# Nanobody swaps against a bacterial rhodanese domain-containing protein

Target sequence: MATPVMAHDSAKAKEFFEAKMAFTTGPVELERMMKNKEVNVVDVRAAEDYAEGHIPGAVSLPKDQWAGLKGLRKDKVNVLYCYSQVCHLAATAAVQFAGQGYPIMELEGGWRWWKDDGFDVEK

Starting nanobody, numbered sequentially along the chain: QVQLQESGGGLVQAGGSLRLSCKASGITSGIATMTWYRQAPGKERELVALIYYNILINTVDSVKGRFTISRDNVQNTVYLEMNNLKPEDTAVYYCNAGKFRSPDEYWGQGTQVTVSS

Predicted structure:
Amino acid sequence: MATPVMAHDSAKAKEFFEAKMAFTTGPVELERMMKNKEVNVVDVRAAEDYAEGHIPGAVSLPKDQWAGLKGLRKDKVNVLYCYSQVCHLAATAAVQFAGQGYPIMELEGGWRWWKDDGFDVEK
Amino acid sequence: QVQLQESGGGLVQAGGSLRLSCKASGITSGIATMTWYRQAPGKERELVALIYYNILINTVDSVKGRFTISRDNVQNTVYLEMNNLKPEDTAVYYCNAGKFRSPDEYWGQGTQVTVSS
Repeated sequence: MATPVMAHDSAKAKEFFEAKMAFTTGPVELERMMKNKEVNVVDVRAAEDYAEGHIPGAVSLPKDQWAGLKGLRKDKVNVLYCYSQVCHLAATAAVQFAGQGYPIMELEGGWRWWKDDGFDVEK
Repeated sequence: QVQLQESGGGLVQAGGSLRLSCKASGITSGIATMTWYRQAPGKERELVALIYYNILINTVDSVKGRFTISRDNVQNTVYLEMNNLKPEDTAVYYCNAGKFRSPDEYWGQGTQVTVSS
């Protein structure tokens, strides 16, 4: 039986949730940051889904193009999003891009919550 | 309701240093983003440096290596350490605060920085 060390390590849990708060954002906060030109929004969904609708001004960077880092910026915070809150694609991209020295945040709720909550969309 | 007050501006010779401060007061809980902007006469306001909590920091290329943003969350104060100042840095410097997961933001009145050649 594996030890429950992870369940008892509240200091690591605190660090994780502090980091989660610092490296994620929500739609209303993102909209404000977009208005103030503070961020570069990056859509990591399939290119076909991007073409059907995306967050205004978002750069399309599907998984097959991650190695090229196209559209990422080092002079702005890059806010990544994928399909939904449970889509791991944006977090996976964030690990790779942050490892290359890019400033990264993830949009909670992904495309689904952005669209369903009635925020502006672009085609 | 958040009020922001910038301080630390002034006249300095090229190559000199200044430290700007921006103190937040009022209902300061939930401030996530603190940002320095500047506006030179006849130009648009531009982003200089941003700090999200104490972790995510971004500075624009024109000041990278010369300006450093930092934040004291206990005092609700953000700082901009400006070194090796150039006449091109002459501007009114504004502080902005944005609340966590919120559209709410607040601006200070600005502090003048003048760099003589």

Every structure and binding outcome here is computed, and none is measured.

## CDR3 and the target's polar surface

Round 1 tries p.Glu105Tyr. The binder's Glu105 lies against the target's Arg32 and hydrogen-bonds to Asn36. Here the swap sharply lowers predicted binding. No reliable pose emerges, but a bulky, neutral ring probably suits this spot less well than an acid.

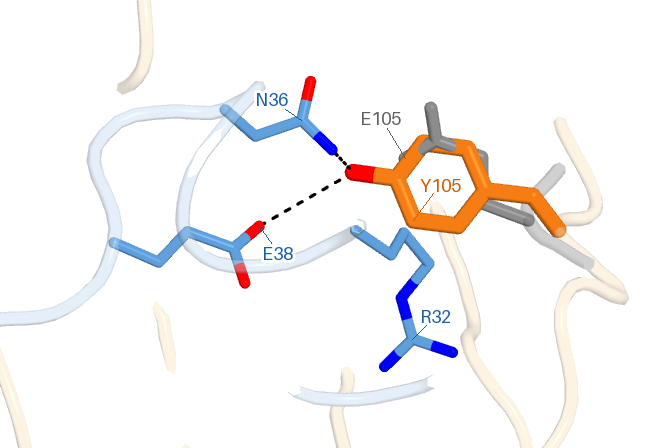
The p.Glu105Tyr swap near Arg32, Asn36 and Glu38, with the old side chain gray, the new one orange and target residues blue. Dashes in these pictures mark polar contacts in a single prediction; the text counts only contacts that most of the models share.

Round 2 tests p.Arg101His. In CDR3, Arg101 hydrogen-bonds to the target's Thr24, touches Thr25 and forms salt bridges with Glu29 and Glu108. If histidine is introduced, the computed verdict is severe impairment. Its placement is uncertain. Shorter and mostly uncharged, it likely cannot serve this acidic patch, where the parent has no other salt bridge.

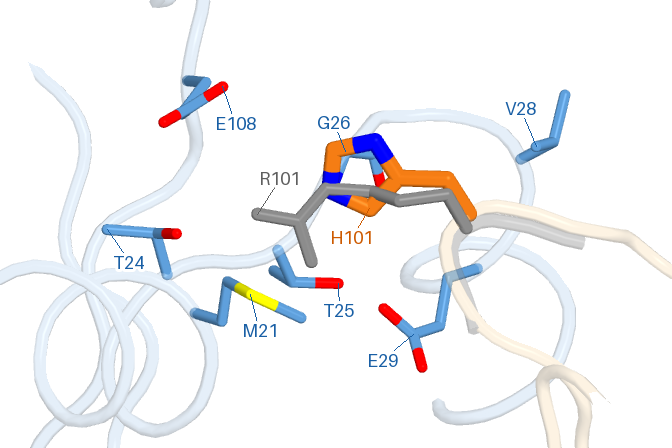
The p.Arg101His swap near the target's Thr24, Glu29 and Glu108.

## CDR2 and the acidic patch

Round 3 combines p.Leu56Val/p.Asn58Tyr in CDR2. Leu56 rests on the target's Val77, Pro103 and Met105, while Asn58 meets Lys76 and hydrogen-bonds to the Asp75 backbone. With this pair, the modelled binder holds the target less firmly. The pose is unresolved. Valine may fall short of the hydrophobic surface, but neither swap can be blamed alone.

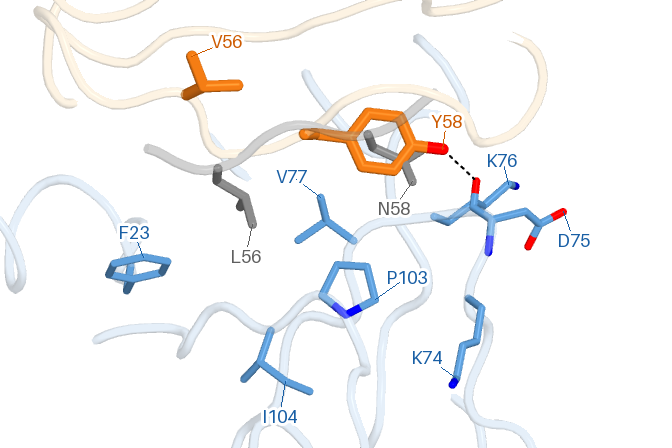
The p.Leu56Val/p.Asn58Tyr swaps near the target's Asp75, Lys76, Val77 and Pro103.

Round 4 makes p.Arg101Gly, at the arginine linking the target's Thr24, Glu29 and Glu108. Given this swap, the model expects diminished binding. Again there is no dependable pose, and losing the positive charge is a plausible cause.

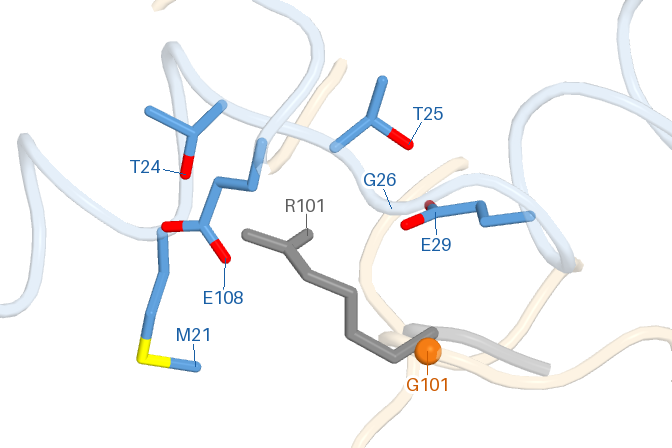
The p.Arg101Gly swap near the target's Thr24, Thr25, Glu29 and Glu108.

Round 5 pairs p.Tyr52Arg/p.Phe100Arg. In CDR2, Tyr52 touches the target's Ala22 and Met105 and hydrogen-bonds to Glu29. In CDR3, Phe100 leans on Met21. The predicted effect is much stronger binding, and this design becomes the parent. Arg52 forms a salt bridge with Glu29 and bonds to the backbone of Met21, Ala22 and Thr24. Arg100 pairs with Glu108 and bonds to Met21 and Thr24, taking over much of Arg101's role. Both seem to suit a site rich in acids and backbone oxygens, though their shares cannot be separated.

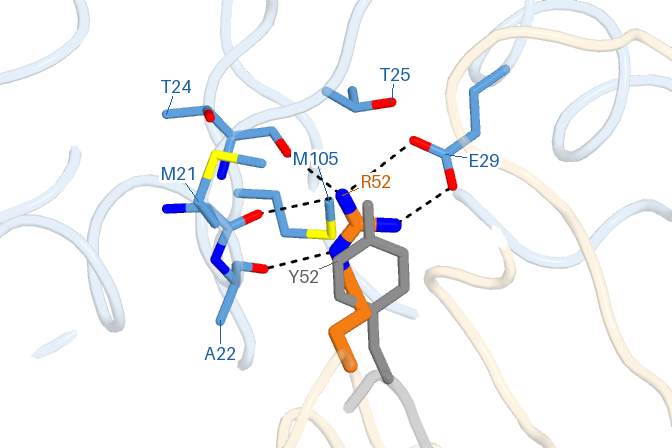
The p.Tyr52Arg swap near the target's Met21, Ala22, Thr24 and Glu29.

## Loop positions around the target's helices

Round 6 introduces p.Tyr53Pro/p.Ser102Arg. The binder's Tyr53 covers the target's Met21 and Ala22, and Ser102 grazes Val28 and Arg32. Here the swaps greatly lower predicted binding. With no trustworthy pose, the cause is open: proline may distort CDR2, or the new arginine may repel Arg32.

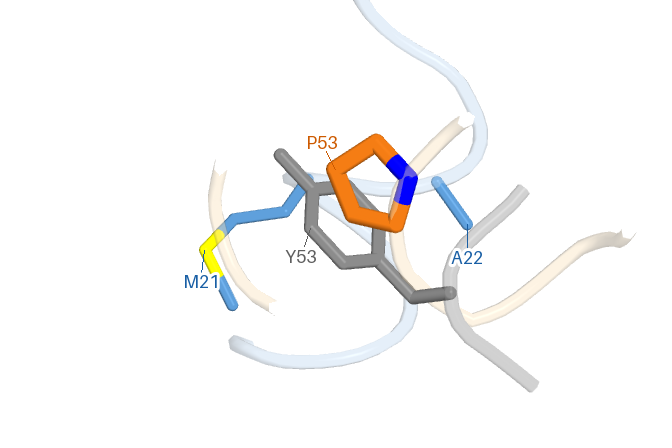
The p.Tyr53Pro swap beside the target's Met21 and Ala22.

Round 7 tries p.Asn96Gly/p.Lys99Pro in CDR3. Asn96 only brushes the target's Arg32 and Glu38, and Lys99 brushes Glu29 and Arg32. If both swaps are introduced, the computed verdict is heavy impairment. The complex cannot be placed reliably, and such faint contacts do not explain the loss. Glycine and proline may alter the loop's shape.

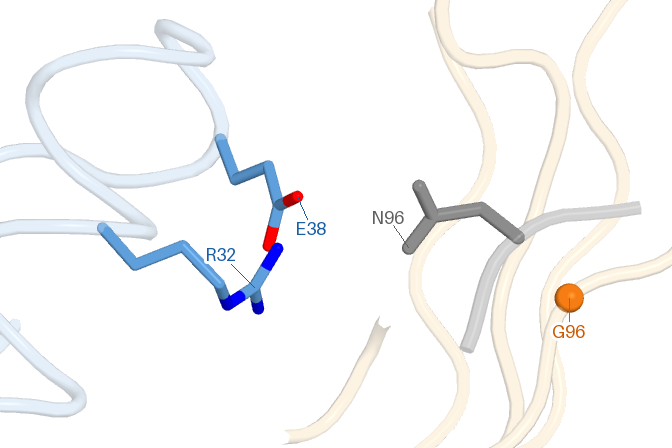
The p.Asn96Gly swap near the target's Arg32 and Glu38.

## The Val77 surface and the Thr24 loop

Round 8 tests p.Asn58Phe alone. In this parent, Asn58 sits against the target's Val77 and Pro103. With phenylalanine, the modelled binder holds the target more firmly, and the swap is carried forward. The ring keeps those contacts and extends to Asp75 and Lys76, probably burying more nonpolar surface. Round 3's loss may therefore reflect Val56, the tyrosine hydroxyl or the earlier parent, and need not mean that rings fit poorly here.

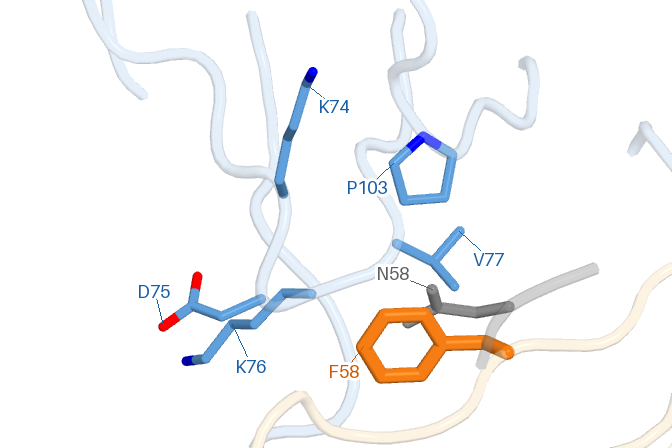
The p.Asn58Phe swap near the target's Asp75, Lys76, Val77 and Pro103.

Round 9 combines p.Tyr53Trp/p.Gly98Arg/p.Arg100Ser/p.Arg101Ile. Tyr53 covers the target's Met21 and Ala22, and Arg100 engages Met21, Thr24, Glu29 and Glu108. Gly98 skims Arg32, and Arg101 now only skims Val28. Given these swaps, the model expects greatly diminished binding. Trp53 adds a bond to the Met21 backbone and Arg98 pairs with Glu38, but Ser100 loses the arginine's network and Ile101 has no lasting contact. Leaving Thr24 and Glu108 without an arginine from CDR3 plausibly outweighs the gains.

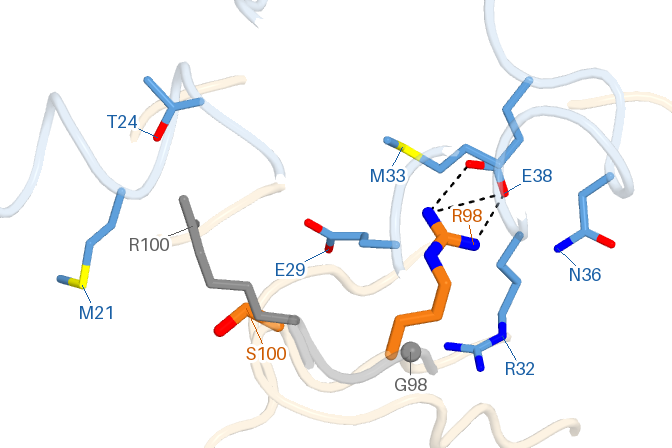
The p.Gly98Arg/p.Arg100Ser swaps near the target's Thr24, Glu29, Arg32 and Glu38.

Round 10 makes p.Arg52Lys/p.Phe58Ile/p.Gly98Arg/p.Lys99Glu. Arg52 ties the target's Glu29 to the nearby backbone and touches Met105, while Phe58 spans Asp75, Lys76, Val77 and Pro103. Gly98 lies near Arg32, to which the Lys99 backbone bonds. The predicted effect is much weaker binding. Lys52 keeps the salt bridge but leaves Met105, Ile58 gives up Asp75 and Lys76, and Glu99 retains the backbone bond. Arg98 reaches Glu38 but puts positive charge beside Arg32. Repulsion and reduced coverage could both contribute.

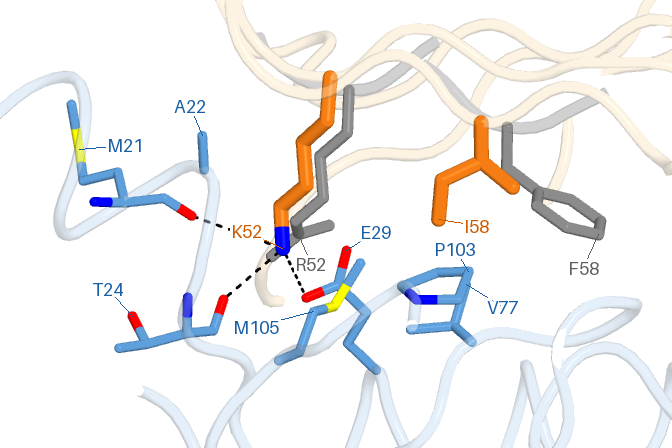
The p.Arg52Lys/p.Phe58Ile swaps near the target's Glu29, Val77, Pro103 and Met105.

Round 11 tries p.Tyr53Gly/p.Phe58Asn/p.Arg100Tyr/p.Glu105Asp. The old residues meet the target at Met21 and Ala22 (Tyr53), the Val77 surface (Phe58), Thr24 and Glu108 (Arg100), and Arg32 and Asn36 (Glu105). Here the swaps keep predicted binding about steady, and the parent stays. Gly53 scarcely reaches Ala22 and Tyr100 keeps only Met21. However, Asn58 bonds to the Asp75 backbone, Asp105 preserves the glutamate's contacts, and the binder's Arg101 returns to Thr24. These may offset the losses.

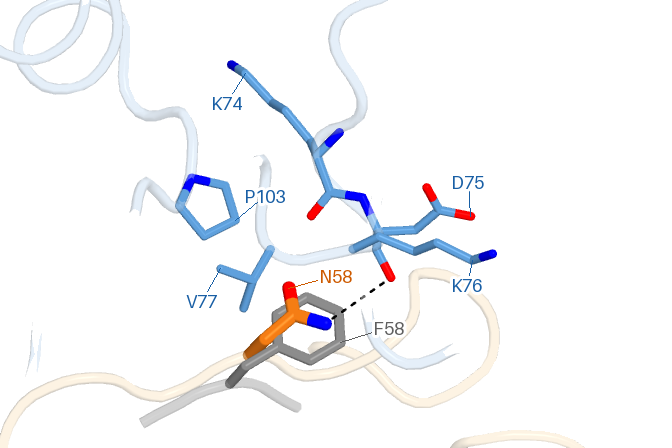
The p.Phe58Asn swap near the target's Asp75, Lys76 and Val77.

Round 12 pairs p.Leu56Phe/p.Pro103Ala. The binder's Leu56 touches the target's Ala22, Phe23 and Met105, and the binder's Pro103 rests on Val28. If both swaps are introduced, the computed verdict is essentially no change, so neither is kept. Phe56 adds Val77, while Ala103 loosens the contact with Val28. A gain and a loss may cancel.

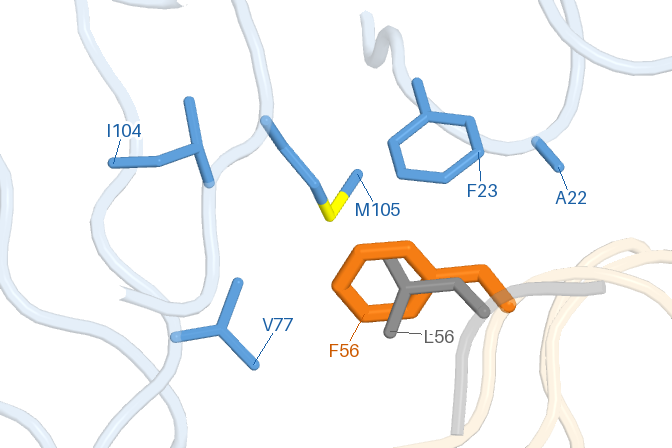
The p.Leu56Phe swap near the target's Ala22, Phe23, Val77 and Met105.

Round 13 tests p.Tyr53Gly/p.Arg100Pro. Tyr53 covers the target's Met21 and Ala22, and Arg100 bonds to Met21, Thr24 and Glu108. With these swaps, the modelled binder holds the target less firmly. Both new residues make only glancing contact, although the binder's Arg101 moves onto Met21 and the Thr24 backbone. Round 11 tolerated Gly53 with Tyr100, so proline may be the poorer substitute, but other differences blur the comparison.

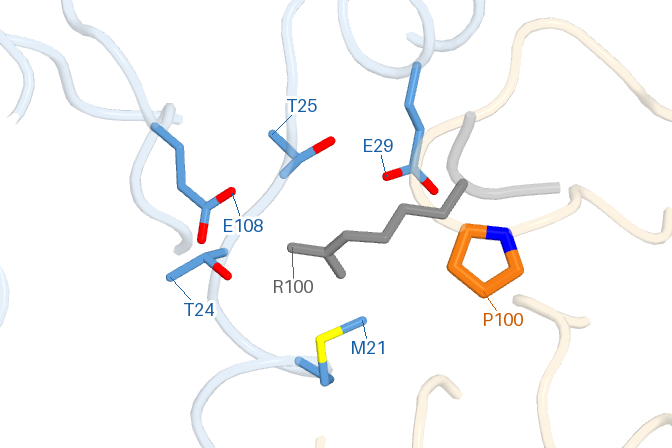
The p.Arg100Pro swap near the target's Met21, Thr24 and Glu108.

## Contacts across the three loops

Round 14 combines p.Thr35Ala/p.Leu56Phe/p.Arg101Tyr/p.Glu105Asp. In CDR1, Thr35 grazes the target's Glu38. Leu56 lies on Ala22, Phe23 and Met105, Arg101 grazes Val28, and Glu105 meets Arg32 and Asn36. Given these swaps, the model expects improved binding, and all four enter the parent. Phe56 adds Val77, and Asp105 forms a salt bridge with Arg32 while keeping Asn36. Ala35 and Tyr101 contribute little contact. The new packing and charge pair may explain the gain, though each of those swaps also appeared in a neutral round. Arg101 seems dispensable once Arg100 serves the acidic patch.

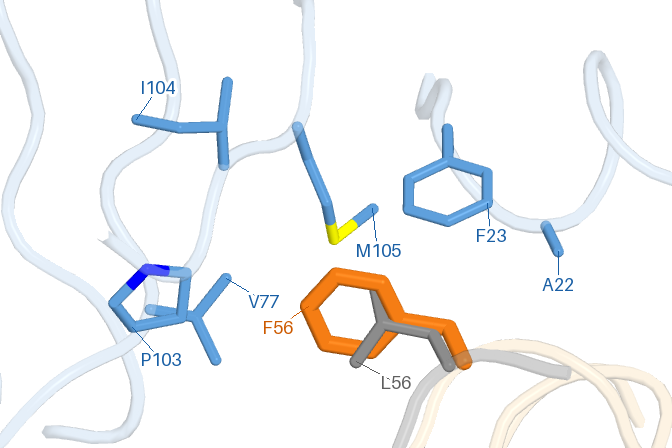
The p.Leu56Phe swap among the target's Ala22, Phe23, Val77 and Met105.

Round 15 makes p.Arg52Gly/p.Tyr101Ile. Arg52 engages the target's Glu29, Met105 and the backbone of Met21, Ala22 and Thr24, while Tyr101 skims Met21 and Val28. The predicted effect is far weaker binding. Gly52 only brushes Ala22, and Ile101 only brushes Val28. Losing the arginine's network is the likelier cause, although it is not tested alone.

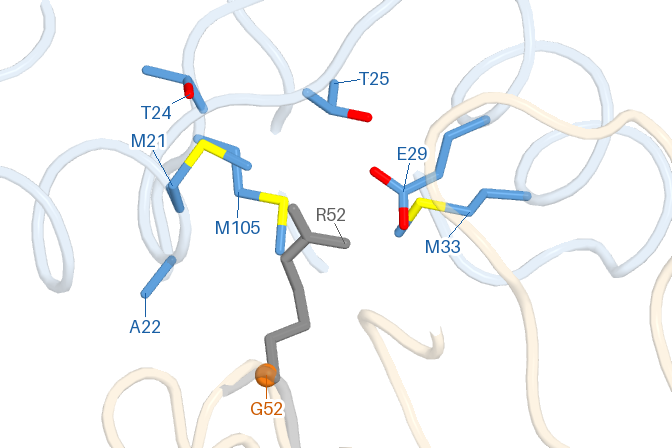
The p.Arg52Gly swap near the target's Met21, Ala22, Thr24 and Glu29.

Round 16 tries p.Thr33Ala in CDR1, where the threonine lightly touches the target's Glu29 and Arg32. Here the swap keeps predicted binding about steady, and the parent stays. Alanine makes the same faint contacts, suggesting that the hydroxyl adds little.

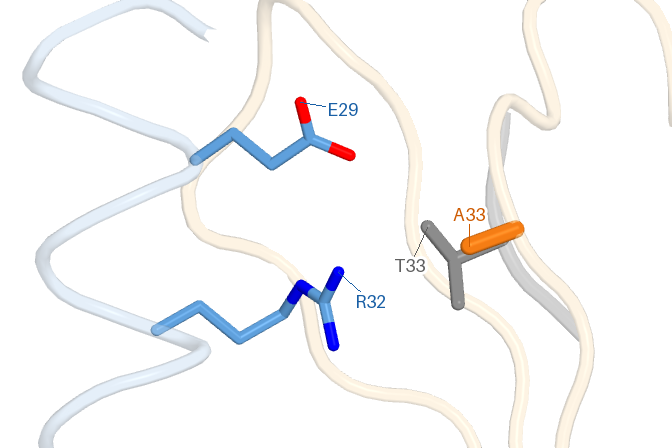
The p.Thr33Ala swap near the target's Glu29 and Arg32.

## What the target wants

The best design comes from round 14 and carries p.Thr35Ala/p.Tyr52Arg/p.Leu56Phe/p.Asn58Phe/p.Phe100Arg/p.Arg101Tyr/p.Glu105Asp. Its interface is modelled with confidence, and its predicted binding is far better than the starting nanobody's.

Final sequence: QVQLQESGGGLVQAGGSLRLSCKASGITSGIATMAWYRQAPGKERELVALIRYNIFIFTVDSVKGRFTISRDNVQNTVYLEMNNLKPEDTAVYYCNAGKRYSPDDYWGQGTQVTVSS

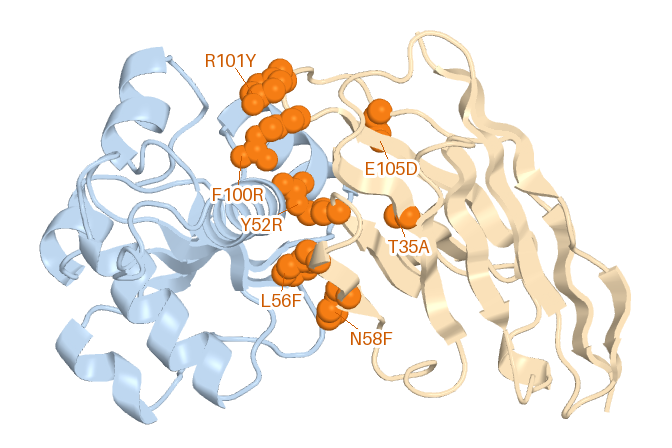
The final complex, with the target pale blue, the binder pale orange and side chains that differ from the start as orange spheres.

The predictions favor long, positive hydrogen-bond donors at binder positions 52 and 100, where arginines reach the target's Glu29, Glu108 and the backbone around Thr24. They favor phenylalanine at 58, over the target's Val77 and Pro103, and less certainly at 56, against Phe23 and Met105. Position 105 suits a small acid facing Arg32 and Asn36. In support, the binder's Tyr53 and Ile55 cover the helix around Ala22, its Pro103 rests on Val28, and framework Tyr37 and Glu44 meet the target's Glu38 and Lys37.

The same predictions argue against stripping the side chain from 52, leaving CDR3 without an arginine near Thr24, or putting tyrosine at 105. More tentatively, since these swaps came in combinations, they discourage new positive charge beside Arg32 and proline at binder positions 53, 99 or 100.